# Mutating a nanobody against PTS sugar transporter subunit IIA

Target, PTS sugar transporter subunit IIA from Lactobacillus crispatus (possibly one domain): FLRLSTLFDGKLIYLLKDKLTKEKVLDLMIDDLEKYHYVESDFRDNVYKREDLYSTAIGGGIAIPHPIKYAATQSKVSFARLNEPIKWDDKNMINVIKLRN

Starting binder, a 118-residue nanobody: QVQLQESGGGLVQAGGSLRLSCAASAAIGPFYLMGWYRQAPGKERAAAAAAKSGGGTNAADSVKGRFTISRDNAKNTVYLQMNSLKPEDTAVYYCAAFEGPDSYFLYWGQGTQVTVSS

Computed backbone of the complex, before any changes:
Amino acid sequence: FLRLSTLFDGKLIYLLKDKLTKEKVLDLMIDDLEKYHYVESDFRDNVYKREDLYSTAIGGGIAIPHPIKYAATQSKVSFARLNEPIKWDDKNMINVIKLRN
Amino acid sequence: QVQLQESGGGLVQAGGSLRLSCAASAAIGPFYLMGWYRQAPGKERAAAAAAKSGGGTNAADSVKGRFTISRDNAKNTVYLQMNSLKPEDTAVYYCAAFEGPDSYFLYWGQGTQVTVSS
Repeated sequence: FLRLSTLFDGKLIYLLKDKLTKEKVLDLMIDDLEKYHYVESDFRDNVYKREDLYSTAIGGGIAIPHPIKYAATQSKVSFARLNEPIKWDDKNMINVIKLRN
Repeated sequence: QVQLQESGGGLVQAGGSLRLSCAASAAIGPFYLMGWYRQAPGKERAAAAAAKSGGGTNAADSVKGRFTISRDNAKNTVYLQMNSLKPEDTAVYYCAAFEGPDSYFLYWGQGTQVTVSS
């Protein structure tokens, strides 16, 4: 079970002003999940394996990256808002990212 | 519970073609995303190709132009047409299905071996 109060953590909220790349944003968000011990060691690989299959852009400037299998020690959601939209795939520019472990 | 069963693998000469099938035990129309991963000897599973329920496909750069994925909802089957096969395409190919856009992998097939000889 997830409770809403345990899902959100203020240190996993990012307001990013610099222009970045898809990989740089994902890596910085994942680095923090590893640093805080919220994810298992295979989490990064599983997020990229899922993204490589089919982009997680859902329209409206939003991407929802997630792993191909559960790999969390605690369920959390990371949220980023980008001042400079970034190319996520061939069709989508993204300024909001919801990463779920 | 949905079961996925791959078929159509085998031994083929470089330059040849194979068509893989993934038959589902239930309707596939509701699945947001279905696709194929492959695992070469000594490597981790890697994405190969996928199709969304509303259309739209993706293929890994290493197979673009050579592999074509399609869904046949009437037959509850996803196909991977593999042309111009290369020895580096040798792998176990796994079918995967995802219920929603923010869902983990929910179902895997058992895998089918593809071996491409030079």

The target site has a helical part (D45, K49, R50, D52, L53), loop residues (Y54, I58, I64, H66 to Y70, N101) and two basic strand residues (K98, R100). The binder initially meets the helical part and Y54 mostly through its framework, CDR1 and CDR2, while CDR3 also reaches the other loops and K98.

All structures here are computed, so every effect on binding is a prediction and not a measurement. Numbering runs sequentially along each chain, without an antibody scheme. Each round mutates the reference, the best binder so far.

## Round 1: F105Y

How would you characterise the impact of F105Y on the modelled complex?

Result: Its predicted stability is about the same, and the starting design remains the reference. Neither ring makes steady target contact from this CDR3 position, so the added hydroxyl seems to have nothing to engage.

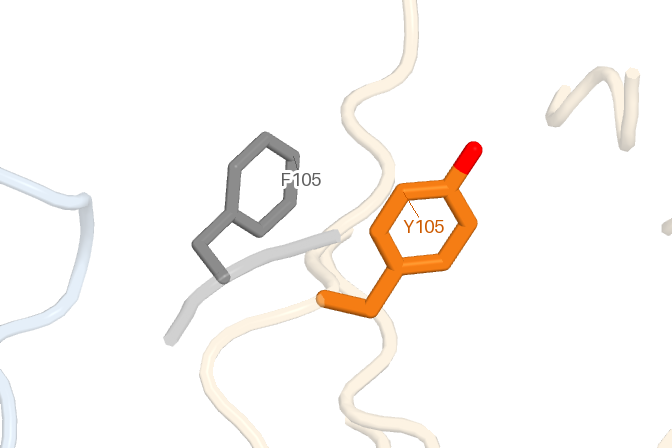
F105Y, with the old binder laid onto the new pose and no target residue near enough to draw; close-ups show old side chains gray, new ones orange and target residues blue. Dashes in these pictures mark polar contacts in a single prediction; the text counts only contacts that most of the models share.

## Round 2: L33W and D102Y

Suppose L33W and D102Y were present. Would you expect a poorer binder?

Result: Yes, a far poorer one is predicted, and the reference stands. In the reference, CDR1's L33 rests against target L53 and Y54, while CDR3's D102 touches target I64 and forms a salt bridge with K98. The variant cannot be placed reliably. Added bulk, lost charge or both could be responsible.

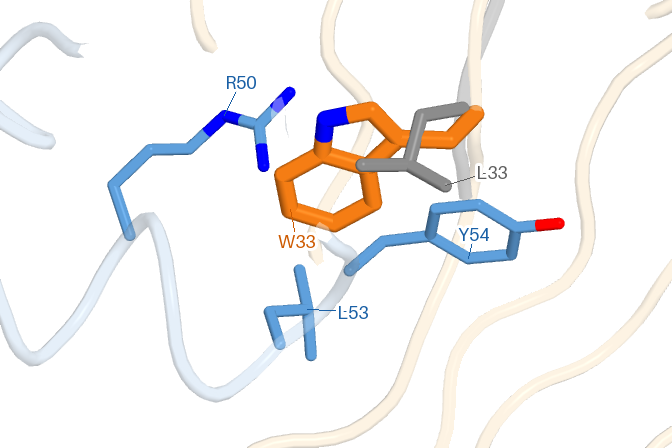
L33W laid onto the earlier pose, beside target R50, L53 and Y54.

## Round 3: I28T and F98A

Are I28T and F98A predicted to make the binder stick better?

Result: Yes, predicted binding improves greatly, and this becomes the reference. CDR1 position 28 has no steady contact before or after. In CDR3, F98 leans on target R50 and L53, whereas alanine leaves them. Binder F105 now takes over those partners, and framework Y37 gains target I68. Removing one ring may let its neighbours settle closer, though neither mutation is tested alone.

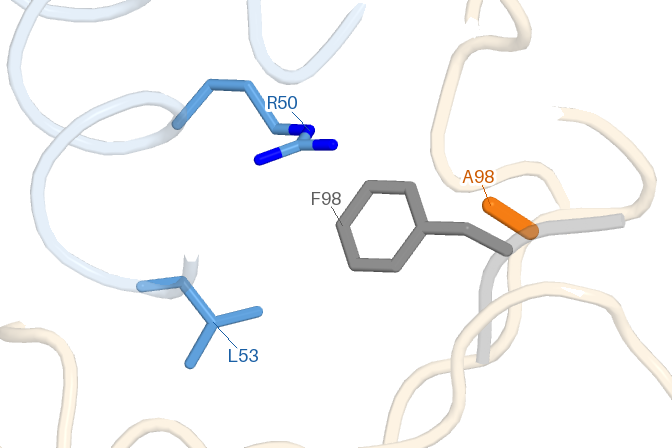
F98A with target R50 and L53.

## Round 4: F105T

What does F105T do to the modelled bound state?

Result: It is predicted to be destabilised, so the mutation is dropped. The reference's F105 contacts target R50, L53 and I68 and shares a backbone hydrogen bond with I68. Threonine keeps none of this. Binder Y104 gains target I64 and H66, but binder D102 loses I64, its K98 salt bridge and a backbone hydrogen bond to R100. The cost may lie in this wider CDR3 rearrangement.

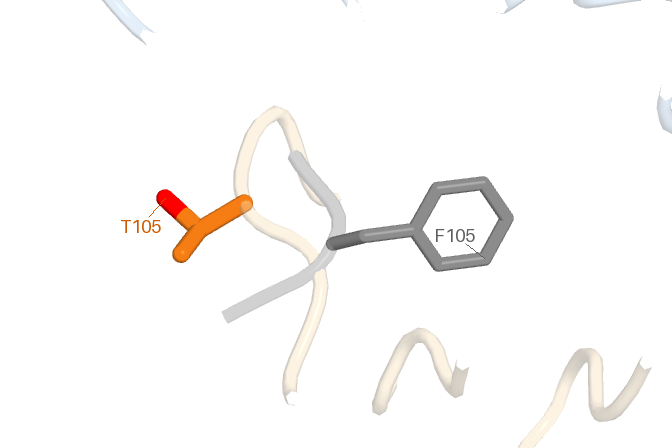
F105T, with the old binder laid onto the new pose and no target residue near enough to draw.

## Round 5: G29P and F105T

With G29P and F105T present, would you expect a poorer binder?

Result: Yes, a poorer one is predicted, and the reference is unchanged. CDR1 position 29 has no steady contact as glycine or proline. T105 again loses the phenylalanine's contacts, and binder D102 loses its salt bridges to target K98 and R100 and its hydrogen bond to R100. Proline evidently does not compensate.

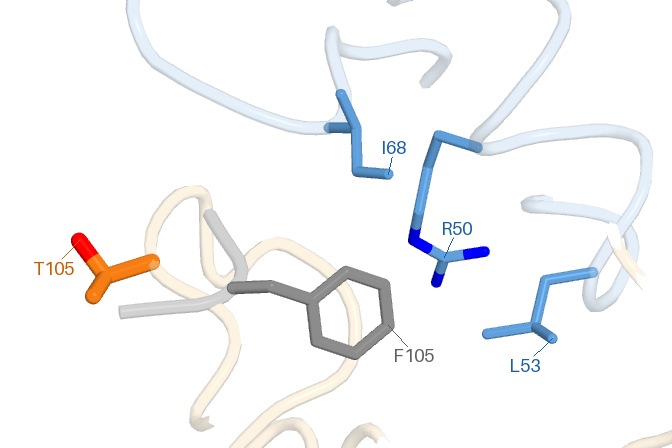
F105T with target R50, L53 and I68.

## Round 6: A50R and P101D

Do A50R and P101D help the binder stick in the model?

Result: No, predicted binding is far worse, and both are discarded. CDR2's A50 sits against target L53, and CDR3's P101 grazes target R50, I58, I64 and H66. No dependable pose emerges for the variant. Both mutations put charge beside nonpolar target side chains, a plausible cost, but their effects cannot be separated.

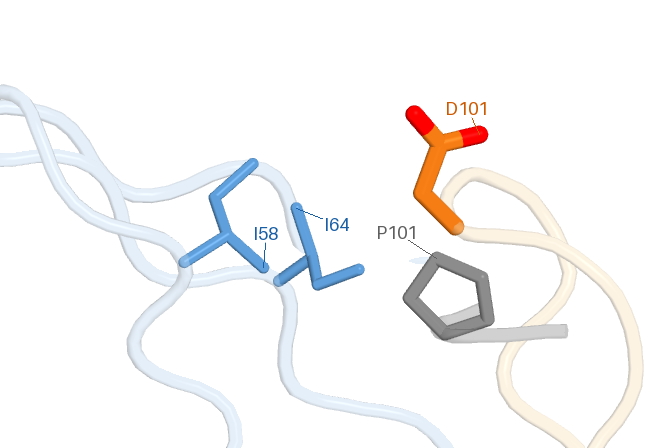
P101D with target I58 and I64.

## Round 7: S103W

How would you characterise the impact of S103W on the modelled complex?

Result: It is predicted to be strongly destabilised, so serine stays. This CDR3 residue makes a backbone hydrogen bond with target H66, which tryptophan only brushes. Neighbouring binder Y104 also loses target R100. The large ring probably prevents the loop from lying close to the target.

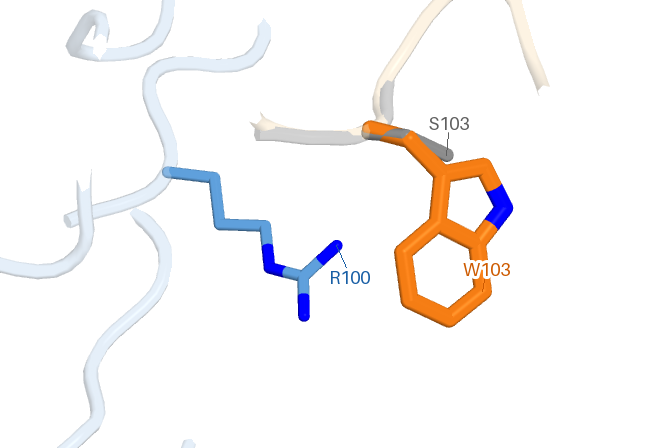
S103W with target R100.

## Round 8: G54D and L106D

Suppose G54D and L106D were present. Would you expect a poorer binder?

Result: No, a better one is predicted, and it becomes the reference. Neither binder position, 54 in CDR2 or 106 in CDR3, touches the target steadily before or after. Two backbone hydrogen bonds appear elsewhere, from framework R45 to target K49 and from CDR2's T57 to target Y54. The benefit looks indirect, perhaps through loop shape or added negative charge near a site with several basic residues.

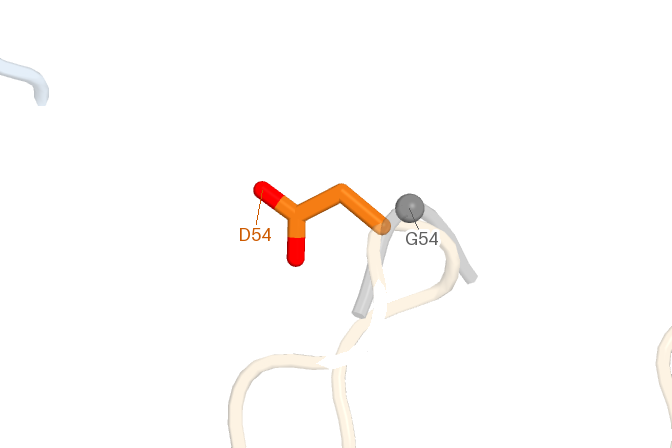
G54D, with no target residue near enough to draw.

## Round 9: G100N and F105R

Are G100N and F105R predicted to make the binder stick better?

Result: No, predicted binding is far worse, and the reference holds. CDR3 position 100 has no steady contact either way, while R105 loses all the phenylalanine's contacts, including the target I68 hydrogen bond. The pose moves: binder A50 gains target Y54, but binder Y37 stops packing against target K49 and both hydrogen bonds from round 8 disappear. Arginine may be unwelcome near target R50, or the loop may need glycine's flexibility.

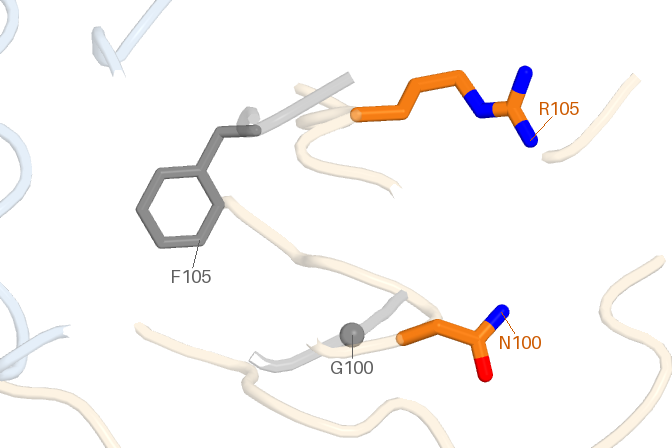
F105R and G100N, with the old binder laid onto the new pose and no target residue near enough to draw.

## Round 10: K52S

What does K52S do to the modelled bound state?

Result: Its predicted stability is essentially unaltered, so the reference keeps lysine. Both residues touch target Y54 from CDR2, and serine adds a hydrogen bond to it. Binder A50 also gains Y54. However, binder T57 loses its Y54 hydrogen bond, and binder D102 loses target I64 and K98. Gains and losses appear to cancel.

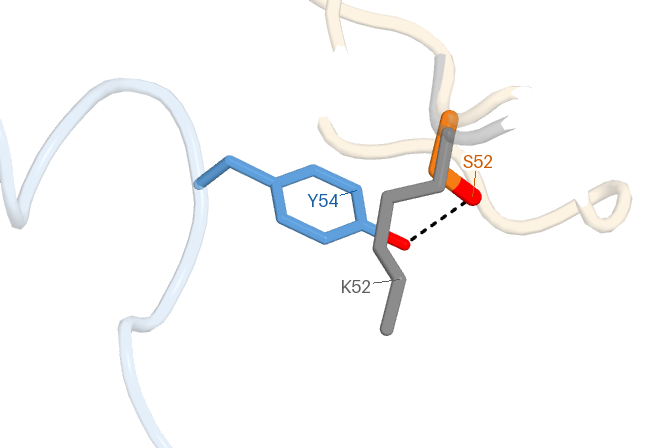
K52S with target Y54.

## Round 11: N58D and Y104R

With N58D and Y104R present, would you expect a poorer binder?

Result: Yes, a far poorer one is predicted, and neither is kept. CDR2's N58 hydrogen-bonds to the backbone of target D52 and L53. Aspartate, lacking the amide donor, retains only the contact with target Y54.

CDR3's Y104 lies across target P67 to Y70 and R100. Arginine keeps I68 to Y70 and bonds to the target N101 backbone, but loses P67 and brings positive charge near R100. Binder A50 gains target Y54, while round 8's hydrogen bonds vanish. Either mutation could be costly.

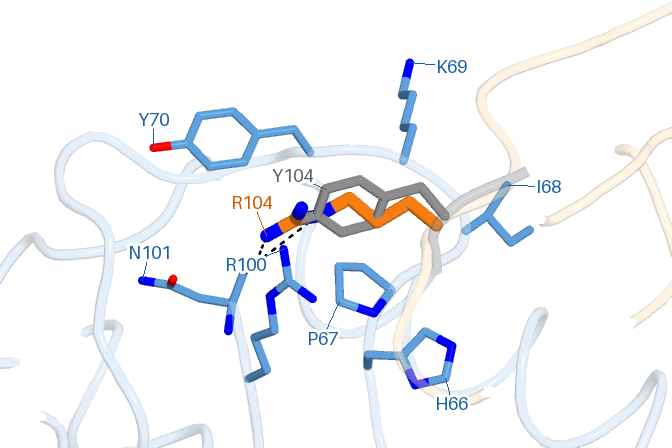
Y104R with target H66 to Y70, R100 and N101.

## Round 12: F105T

On the reference carrying G54D and L106D, does F105T help the binder stick in the model?

Result: Yes, predicted binding improves, making this the reference. Threonine gives up the ring's packing against target R50, L53 and I68, but this time preserves the backbone hydrogen bond with I68, and no losses appear elsewhere. The contacts do not explain the gain itself. Comparison with round 4 suggests that threonine's value depends on its surroundings, possibly the adjacent D106.

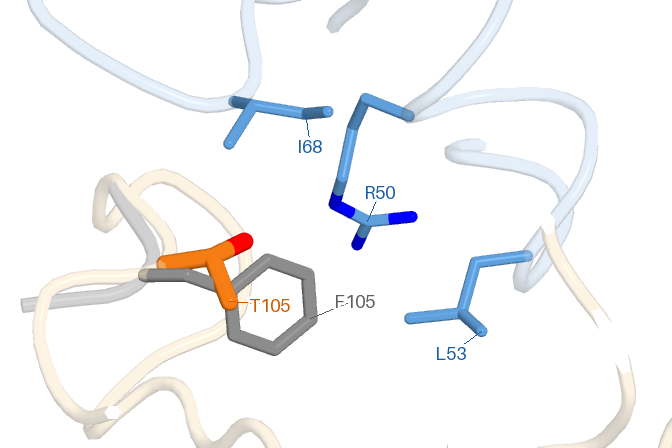
F105T with target R50, L53 and I68.

## Round 13: N58Y and S103Y

How would you characterise the impact of N58Y and S103Y on the modelled complex?

Result: It is predicted to be strongly destabilised, and both are dropped. The variant has no reliable pose. Tyrosines replace two compact residues that form hydrogen bonds, N58 with target D52 and L53, and S103 with target H66. Crowding is plausible at either position and would fit round 7.

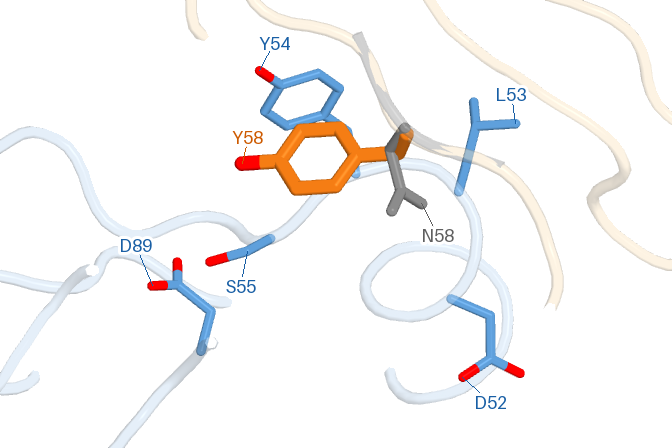
N58Y laid onto the earlier pose, beside target D52, L53, Y54, S55 and D89.

## Round 14: L33R and T57L

Suppose L33R and T57L were present. Would you expect a poorer binder?

Result: Yes, a far poorer one is predicted, and the reference stays. Both original residues engage target Y54, L33 by packing and T57 by a backbone hydrogen bond. The variant's placement is uncertain. Arginine brings charge to a nonpolar contact, and leucine might alter how CDR2 lies.

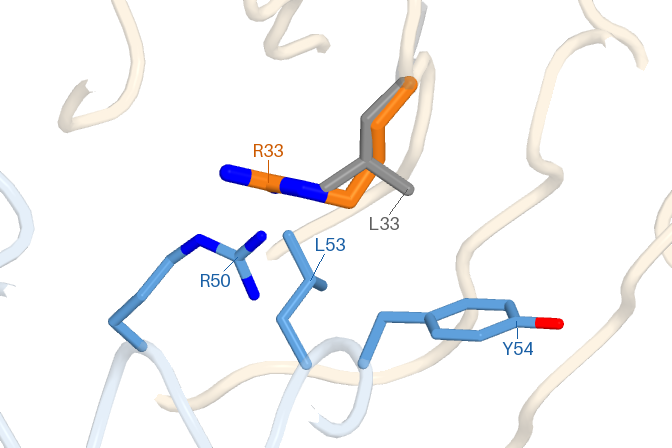
L33R laid onto the earlier pose, beside target R50, L53 and Y54.

## Round 15: T57Y and Y104T

Are T57Y and Y104T predicted to make the binder stick better?

Result: No, predicted binding is far worse, so neither is carried forward. The model finds no convincing pose. Threonine is probably too short to span target P67 to Y70 and R100 as Y104 does, and a ring at binder position 57 may disturb the hydrogen bond to target Y54.

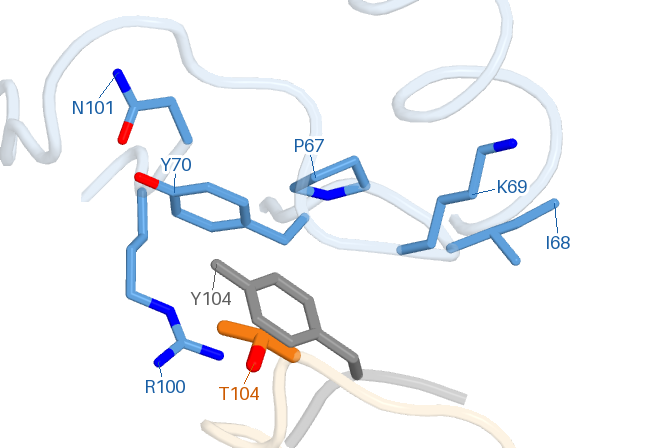
Y104T laid onto the earlier pose, beside target P67 to Y70, R100 and N101.

## Round 16: P101H and Y104W

What do P101H and Y104W do to the modelled bound state?

Result: It is predicted to be strongly destabilised, leaving the reference in place. Histidine packs against target I58 and I64, which proline only grazes, and tryptophan keeps all of tyrosine's partners. Binder D102 loses its salt bridge to target K98, but that also happens in round 10 with no net penalty. The contacts therefore explain little, and loop strain is one possibility.

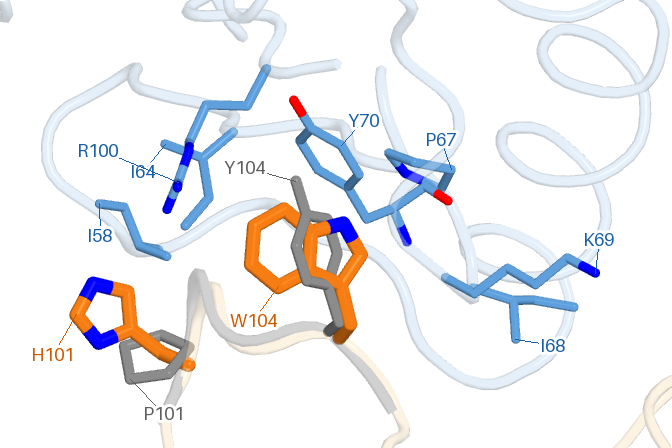
Y104W and P101H with target I58, I64, P67 to Y70 and R100.

## Round 17: L33S and Y104F

With L33S and Y104F present, would you expect a poorer binder?

Result: Yes, a far poorer one is predicted, and both are discarded. No trustworthy pose is found. Serine offers target Y54 less nonpolar surface than leucine, and phenylalanine removes the hydroxyl from the ring covering target P67 to Y70. Even this conservative swap cannot be judged apart from its partner.

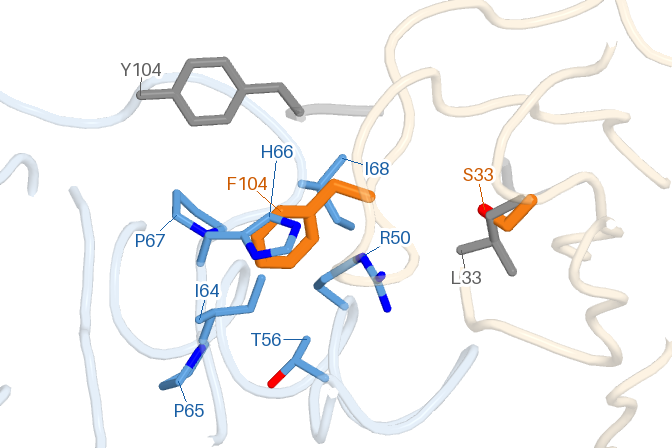
Y104F and L33S laid onto the earlier pose, with target R50, T56 and I64 to I68.

## Round 18: L33F and N58S

Do L33F and N58S help the binder stick in the model?

Result: No, predicted binding is far worse, and the reference is retained. F33 contacts target R50 and L53 in place of Y54. S58 keeps target Y54 and the L53 backbone bond but loses the bond to D52, perhaps because it is shorter. Binder T57 also loses its Y54 hydrogen bond. Together, these changes suggest a looser hold on target D52 to Y54.

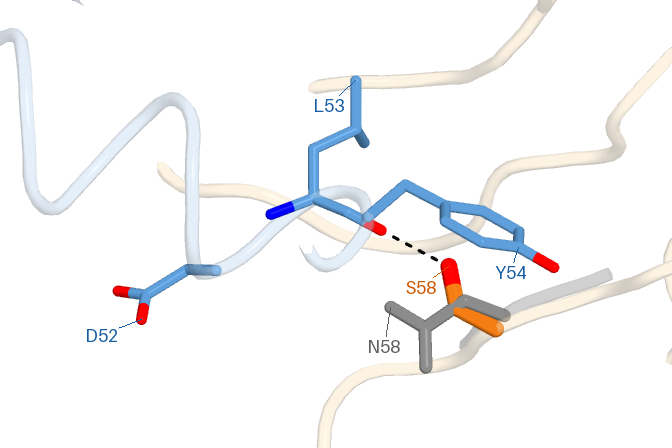
N58S with target D52, L53 and Y54.

## The resulting design

The best design comes from round 12 and carries I28T, G54D, F98A, F105T and L106D. It is predicted to bind far better than the start, with a confidently modelled interface.

Final sequence: QVQLQESGGGLVQAGGSLRLSCAASAATGPFYLMGWYRQAPGKERAAAAAAKSDGGTNAADSVKGRFTISRDNAKNTVYLQMNSLKPEDTAVYYCAAAEGPDSYTDYWGQGTQVTVSS

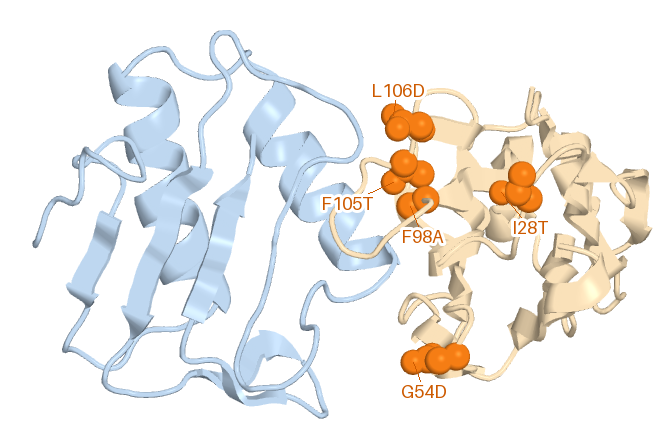
The whole final complex, with the target pale blue, the binder pale orange and side chains that differ from the start as orange spheres.

## What this target wants

Around target K49 and D52 to Y54, the predictions favor close packing from binder L33, Y37, A47, A50 and K52, with serine an even trade at 52. Binder N58 supplies an amide for the target backbone, and T57 hydrogen-bonds to target Y54. Framework Y37 also bonds to the target K49 backbone, while E44 pairs with its charge.

Along CDR3, they favor acidic D102 facing target K98 and R100, small S103 beside H66, and Y104 across P67 to Y70. Binder position 105 does best with its backbone bonded to target I68, and threonine helps there only in the design carrying G54D and L106D. That pair and the I28T and F98A pair improve predicted binding without steady contacts of their own.

The predictions argue most directly against bulk at binder position 103. They also disfavor every tested variant that replaces binder L33, A50, T57, N58, G100, P101, D102 or Y104, including those placing arginine near the target's basic residues. All of those carry two mutations, so they call for caution without showing that each residue is indispensable.